# Designing a nanobody against a clostridial DUF3006 protein

Target, a DUF3006 domain-containing protein from Clostridia: MKSIDRFEGDIAIIDDDGKLYGMRRDMLPSDAAEGDIIAADEHGNITIQKEATDAWRLSLRQRLMLLSDESKRD

Starting nanobody: QVQLQESGGGLVQAGGSLRLSCAASGNISSISAMGWYRQAPGKEREFVAGIDHALTLYADSVKGRFTISRDNAKNTVYLQMNSLKPEDTAVYYCAALESIDSAHYWGQGTQVTVSS

A model of the two together, with the target as the first chain:
Amino acid sequence: MKSIDRFEGDIAIIDDDGKLYGMRRDMLPSDAAEGDIIAADEHGNITIQKEATDAWRLSLRQRLMLLSDESKRD
Amino acid sequence: QVQLQESGGGLVQAGGSLRLSCAASGNISSISAMGWYRQAPGKEREFVAGIDHALTLYADSVKGRFTISRDNAKNTVYLQMNSLKPEDTAVYYCAALESIDSAHYWGQGTQVTVSS
Repeated sequence: MKSIDRFEGDIAIIDDDGKLYGMRRDMLPSDAAEGDIIAADEHGNITIQKEATDAWRLSLRQRLMLLSDESKRD
Repeated sequence: QVQLQESGGGLVQAGGSLRLSCAASGNISSISAMGWYRQAPGKEREFVAGIDHALTLYADSVKGRFTISRDNAKNTVYLQMNSLKPEDTAVYYCAALESIDSAHYWGQGTQVTVSS
């Protein structure tokens, strides 16, 4: 899974299963944000995987909430 | 086995800032997510902030004031706490979650006290 780790000026740092590498920021869609999952389409263009990113955020929220007493409010 | 050590707590006046650190050591290759929780006297432990890679989550009560970040080279997670309020007074705990199952680890906690 590839995700955007951070931006450093004109460079985006990509996390590819724990291995970091740089990519020019203009190779990414203008609405790309840190934490977004990315993939190449059939033409090699980089796209934001919005549904996968939202699913990942929801899964993380559920896992983290299980550790808090808030998940046991009833 | 994973060990978590929190630091950076203390006494601060309302409106002030603190930065907490949580250093992870041991068999950390299976850890994917880390988070901060807090427990005030007489209250349940509550979620504050979490991070997995660059994906971050915050409790509504701290959004815009607290920032979680991670330094993978040091296996350390930080909580930058700005605009602190007396209601933020609590023992802050670091937690780490394994990538596949629900196994998790807790630190011993660090006290944060915000005076009015």

The site is mainly a helical stretch of the target, where hydrophobic Trp56, Leu60, Leu64 and Leu67 are interspersed with Arg57, Arg61 and Arg63. The nanobody meets it with CDR2, CDR3 and framework residues, and CDR2 also reaches the target's strand residues Asp5 and Asp15. Numbering is sequential along each chain rather than by an antibody scheme. Every structure and binding outcome here is computed, not measured.

## Candidate 1: D52E

Problem: Does D52E favour binding or disfavour it?

Solution: It favours predicted binding and becomes the running best. In CDR2, Glu52 keeps aspartate's hydrogen bond to target Trp56 and its packing on Trp56 and Leu60. It adds a salt bridge with target Arg63, probably because the extra methylene extends its reach. Binder His53 gains a hydrogen bond to target Asp15, while binder Glu98 loses its backbone bond to Arg63.

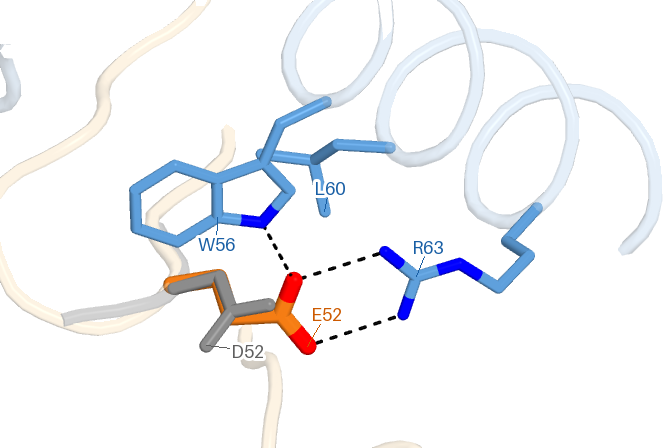
D52E beside target Trp56, Leu60 and Arg63, with the old side chain gray, the new one orange and target residues blue. The close-ups each come from a single predicted structure, whose polar contacts are dashed; the text counts only contacts that most of the models share.

## Candidate 2: A33S

Problem: Does the A33S variant represent an improvement in binding?

Solution: No; predicted binding is neither better nor worse, so the running best stands. Ala33 in CDR1 only grazes target Leu60 and Arg63. Serine brushes these and Leu64, with no hydrogen bond to reward its hydroxyl.

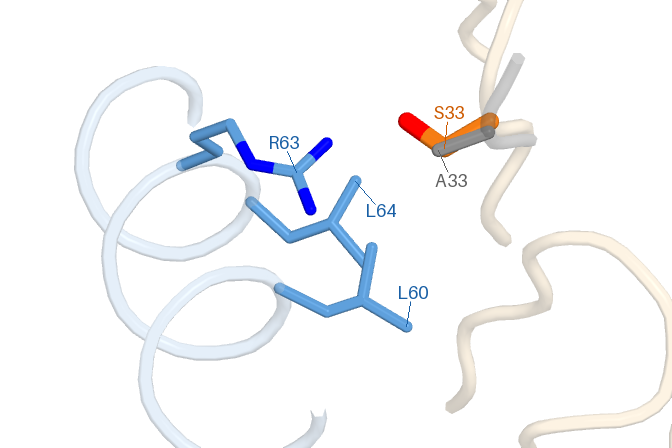
A33S with target Leu60, Arg63 and Leu64.

## Candidate 3: E52D/T56E

Problem: Might the E52D/T56E variant be expected to bind more poorly?

Solution: Yes, poorer binding is expected. Shortening binder residue 52 forfeits the salt bridge with target Arg63. Nearby in CDR2, Thr56 lightly touches target Arg57, whereas Glu56 finds no steady partner. The lost bridge fits candidate 1, though T56E may also contribute.

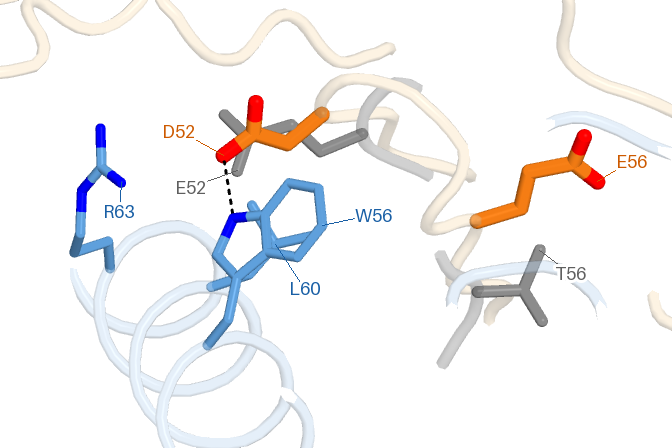
E52D/T56E with target Trp56, Leu60 and Arg63.

## Candidate 4: A54H

Problem: Does the A54H variant bind more tightly or more loosely than the running best?

Solution: More loosely, by prediction. Ala54 in CDR2 rests on target Asp5. Histidine touches Ser3, Ile4, Asp5 and Gly35 of the target, hydrogen-bonding to Ser3 and the Ile4 backbone. These added contacts do not explain the decline.

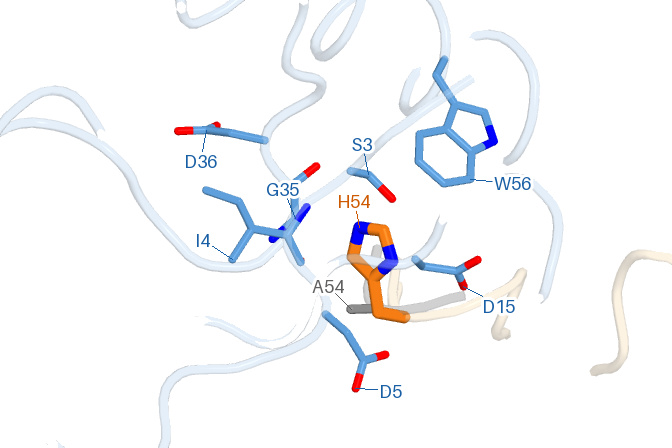
A54H amid target residues including Ser3, Ile4, Asp5 and Gly35.

## Candidate 5: L55G

Problem: Does L55G make the binder stick better to the target?

Solution: No, it makes predicted binding far worse. Leu55 in CDR2 lies against target Trp56, Arg57 and Leu60, while glycine merely skims Arg61. The binder shifts, and its Glu52 loses the hydrogen bond to Trp56 and gains a salt bridge with Arg57. Leucine's hydrophobic bulk probably holds the loop in place.

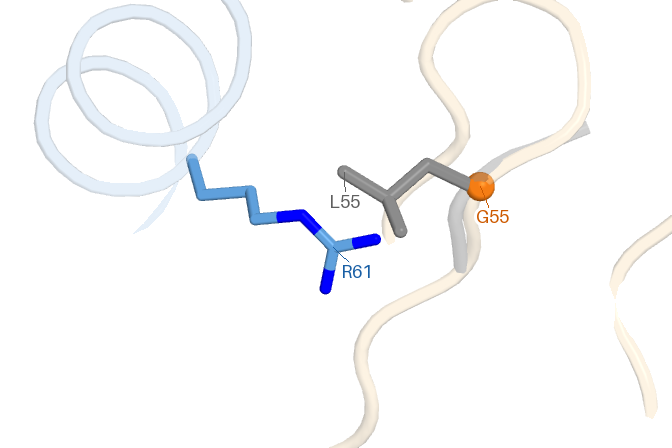
L55G near target Arg61, with the old binder laid onto the new pose.

## Candidate 6: G50L

Problem: Is G50L a neutral change as far as binding goes?

Solution: No, it is predicted to be highly detrimental. Gly50 in CDR2 just reaches target Leu64, and with leucine there no reliable binding arrangement emerges. The helix may lie too close to leave room for a large side chain.

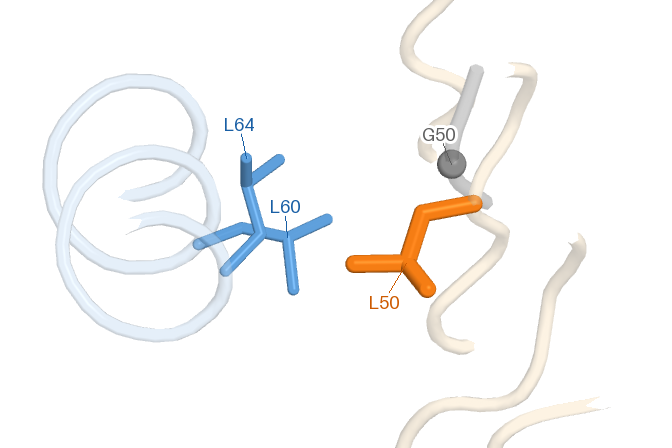
G50L with target Leu60 and Leu64.

## Candidate 7: L57T/L97V

Problem: Does L57T/L97V favour binding or disfavour it?

Solution: It favours predicted binding, and both mutations join Glu52 in the running best. In CDR2, Thr57 retains leucine's packing on target Leu60 and Arg61 but releases Arg57. In CDR3, Val97 keeps target Leu67 and releases Arg63. Binder Tyr37, Ala54 and Leu55 gain contact with target Leu64, Glu34 and Gly35, respectively, although Leu55 leaves Leu60. Smaller side chains may let the surfaces settle together, but neither mutation can be credited alone.

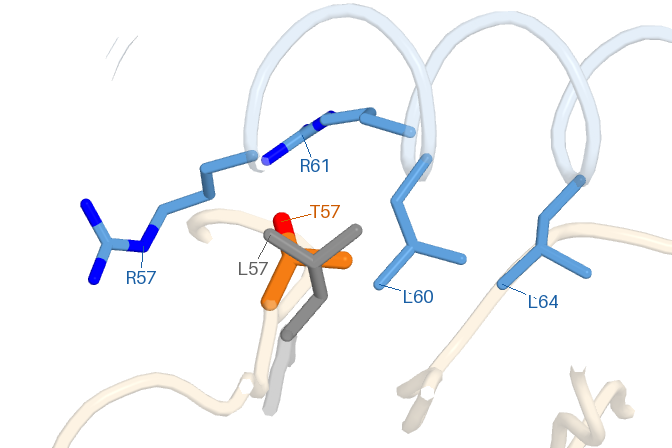
L57T with target Arg57, Leu60, Arg61 and Leu64.

## Candidate 8: S32W/L55F

Problem: Does the S32W/L55F variant represent an improvement in binding?

Solution: No, a large predicted regression. In the running best, Ser32 of CDR1 grazes target Arg63, and Leu55 fits against target Gly35, Trp56 and Arg57. With both aromatics, the binder cannot be placed with confidence. Either ring could be crowding the interface.

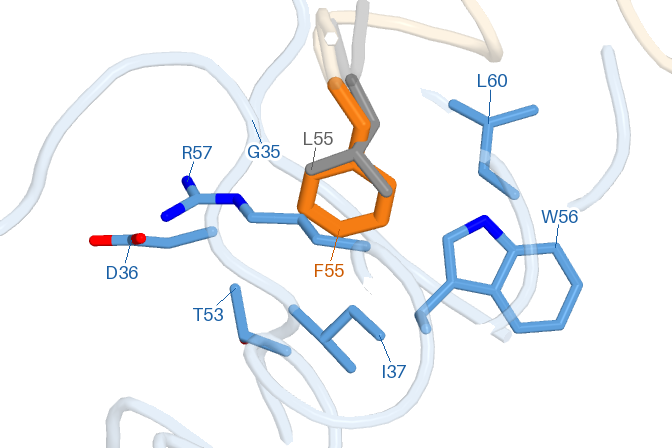
L55F amid target residues including Gly35, Trp56 and Arg57.

## Candidate 9: G50Q/Y58H

Problem: Might the G50Q/Y58H variant be expected to bind more poorly?

Solution: Yes, much poorer binding is expected. Binder Gly50 sits lightly against target Leu60 and Leu64, and Tyr58 in CDR2 makes a backbone hydrogen bond to target Arg61. The variant yields no dependable complex. Crowding by glutamine would fit G50L, but Y58H cannot be cleared.

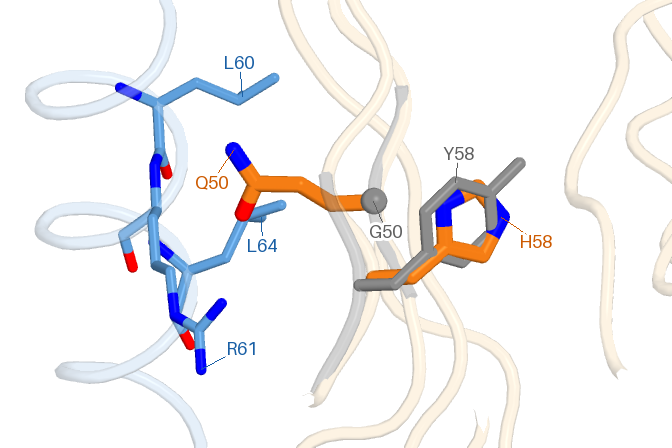
G50Q/Y58H laid onto the earlier design's pose, with target Leu60, Arg61 and Leu64.

## Candidate 10: G50H/E52D

Problem: Does the G50H/E52D variant bind more tightly or more loosely than the running best?

Solution: Far more loosely, by prediction, with no trustworthy placement on the target. Histidine puts a ring where binder Gly50 approaches target Leu60 and Leu64, and aspartate shortens the side chain that reaches target Arg63. Earlier designs dock with Asp52, so histidine is the likelier cause.

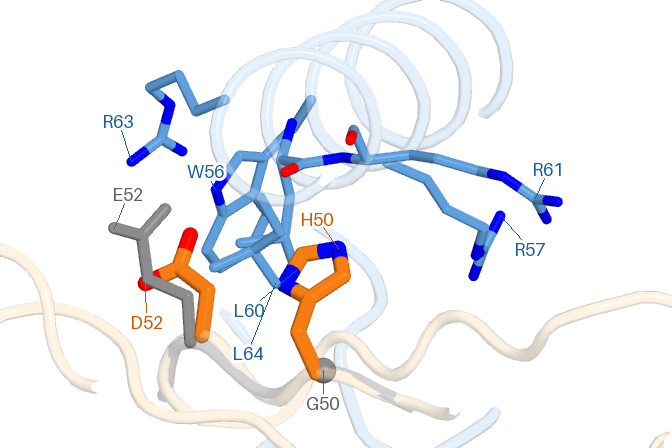
G50H/E52D laid onto the earlier design's pose, with target residues including Leu60, Arg63 and Leu64.

## Candidate 11: G50F

Problem: Does G50F make the binder stick better to the target?

Solution: No, predicted binding is far worse, and the binder's position is uncertain. Phenylalanine would chemically suit target Leu60 and Leu64, which Gly50 only brushes. As with G50L, the obstacle appears to be space.

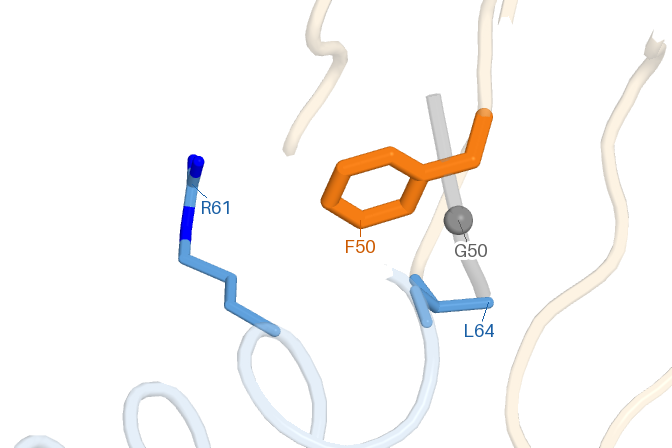
G50F with target Arg61 and Leu64.

## Candidate 12: V97I

Problem: Is V97I a neutral change as far as binding goes?

Solution: Yes, it is predicted to be about neutral, and Val97 stays. Isoleucine keeps valine's packing on target Leu67 and also reaches Arg63. Either branched hydrophobic side chain seems adequate at this CDR3 position.

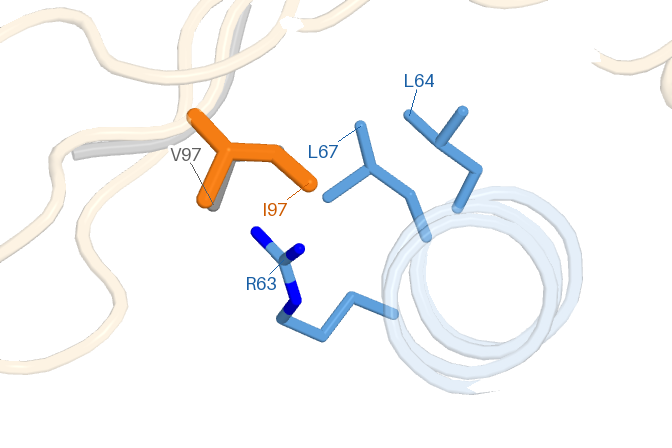
V97I with target Arg63, Leu64 and Leu67.

## Candidate 13: Y58F

Problem: Does Y58F favour binding or disfavour it?

Solution: Neither, the prediction suggests, and Tyr58 stays. Both residues bond to target Arg61 through the binder's backbone, which probably explains why the hydroxyl is dispensable.

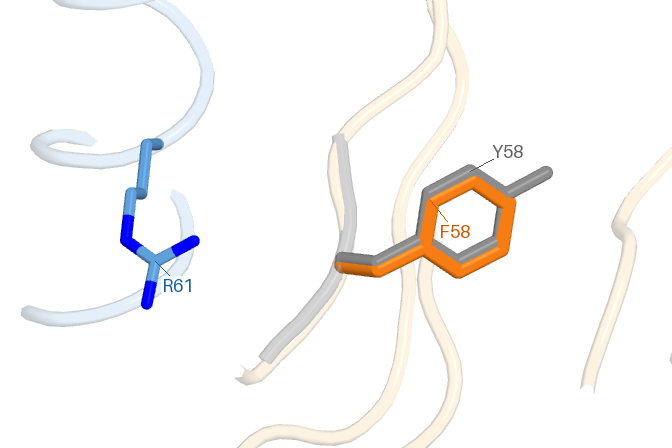
Y58F with target Arg61.

## Candidate 14: A95W/H104N

Problem: Does the A95W/H104N variant represent an improvement in binding?

Solution: No, a large predicted regression. In CDR3, Trp95 packs against target Leu67, which alanine only grazes, and Asn104 retains histidine's contact with that leucine. However, binder framework residues Arg45 and Trp106 both lose target Ser71. The bulky indole may push this end of the interface apart, though the two mutations' effects cannot be separated.

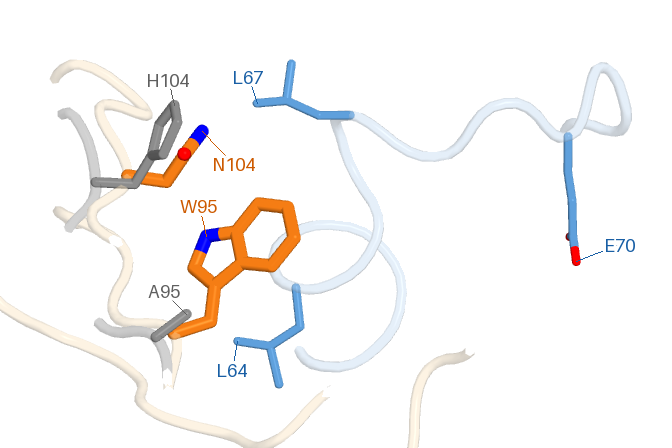
A95W/H104N with target Leu64, Leu67 and Glu70.

## Candidate 15: G50S/L55R

Problem: Might the G50S/L55R variant be expected to bind more poorly?

Solution: Yes, much poorer binding is expected. Binder Ser50 presses on target Leu64. Binder Arg55 hydrogen-bonds to the target's Glu34 backbone, but gives up leucine's packing on Gly35 and Trp56 and sits beside the like-charged Arg57. The binder shifts: its Tyr37 and Phe47 lose packing on Leu64, and its Glu52 loses the bond to Trp56. Repulsion, crowding or both may be responsible.

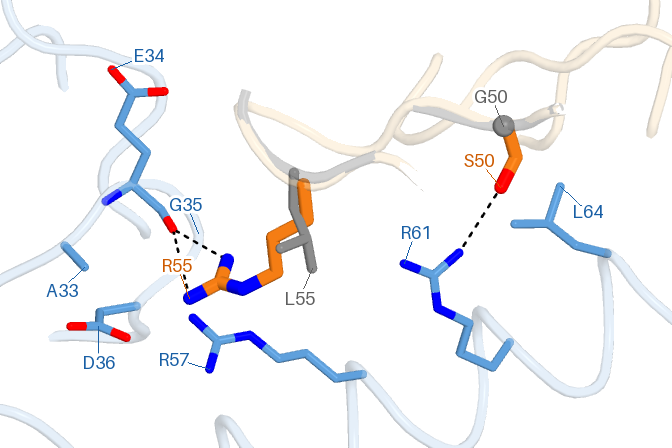
G50S/L55R near target Glu34, Arg57 and Leu64, with the old binder laid onto the new pose.

## Candidate 16: A33G

Problem: Does the A33G variant bind more tightly or more loosely than the running best?

Solution: More loosely, by prediction. Binder Ala33 lightly touches target Leu60, Arg63 and Leu64, whereas glycine holds no steady contact. Since serine is tolerated, a small side chain may fill a gap or steady CDR1.

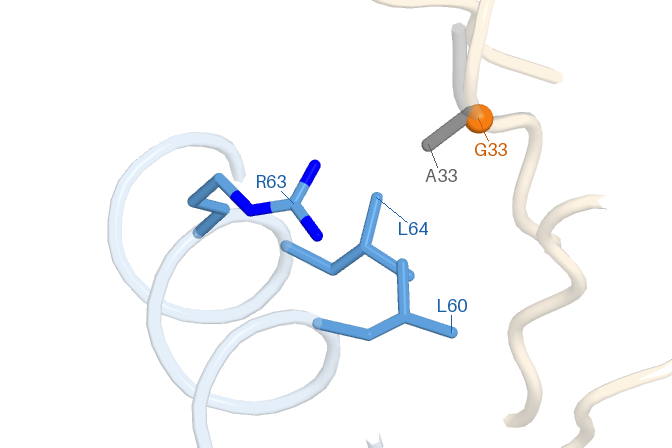
A33G with target Leu60, Arg63 and Leu64.

## Candidate 17: L55I

Problem: Does L55I make the binder stick better to the target?

Solution: No, it makes predicted binding worse. Isoleucine touches the same target residues as leucine: Gly35, Trp56 and Arg57. Yet binder Ala54 loses target Glu34, and binder Arg45 and Trp106 lose target Ser71. Branching nearer the backbone may subtly change how the binder sits.

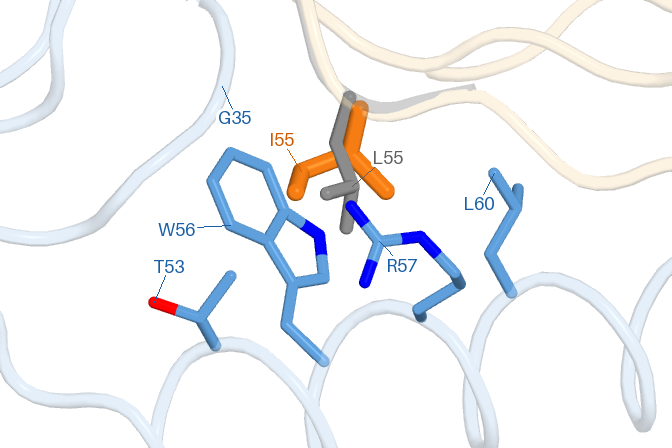
L55I amid target residues including Gly35, Trp56 and Arg57.

## The final design

The overall best is candidate 7, carrying D52E/L57T/L97V. It is predicted to bind far better than the starting nanobody, with moderate confidence in the modelled interface.

Final sequence: QVQLQESGGGLVQAGGSLRLSCAASGNISSISAMGWYRQAPGKEREFVAGIEHALTTYADSVKGRFTISRDNAKNTVYLQMNSLKPEDTAVYYCAAVESIDSAHYWGQGTQVTVSS

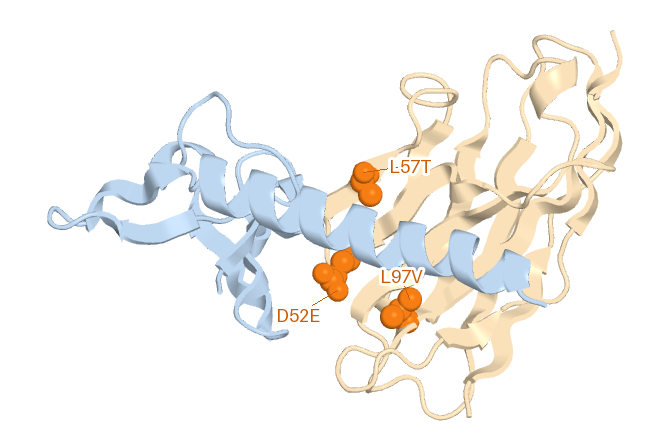
The final complex, target pale blue and binder pale orange, with side chains that differ from the start as orange spheres.

## What this target wants from a binder

The predictions favour hydrophobic cover along the target helix, with polar anchors beside it. Binder Tyr37 and Phe47 cover target Leu64, while binder Tyr37, Val97, His104 and Trp106 surround target Leu67. In CDR2, glutamate at 52 links target Trp56 and Arg63, and leucine at 55 fits against target Gly35, Trp56 and Arg57.

Elsewhere on the binder, they favour glycine at 50, alanine or serine at 33, and alanine over histidine at 54. Threonine at 57 is favoured together with valine at 97, where isoleucine does about as well. Tyrosine and phenylalanine both serve at 58.

They argue against bulk at binder position 50, glycine at 33 or 55, and even isoleucine at 55. Tryptophan at 32 or 95 and phenylalanine or arginine at 55 are suspect, though seen only in paired mutations. On this surface, extra contacts alone do not ensure better predicted binding.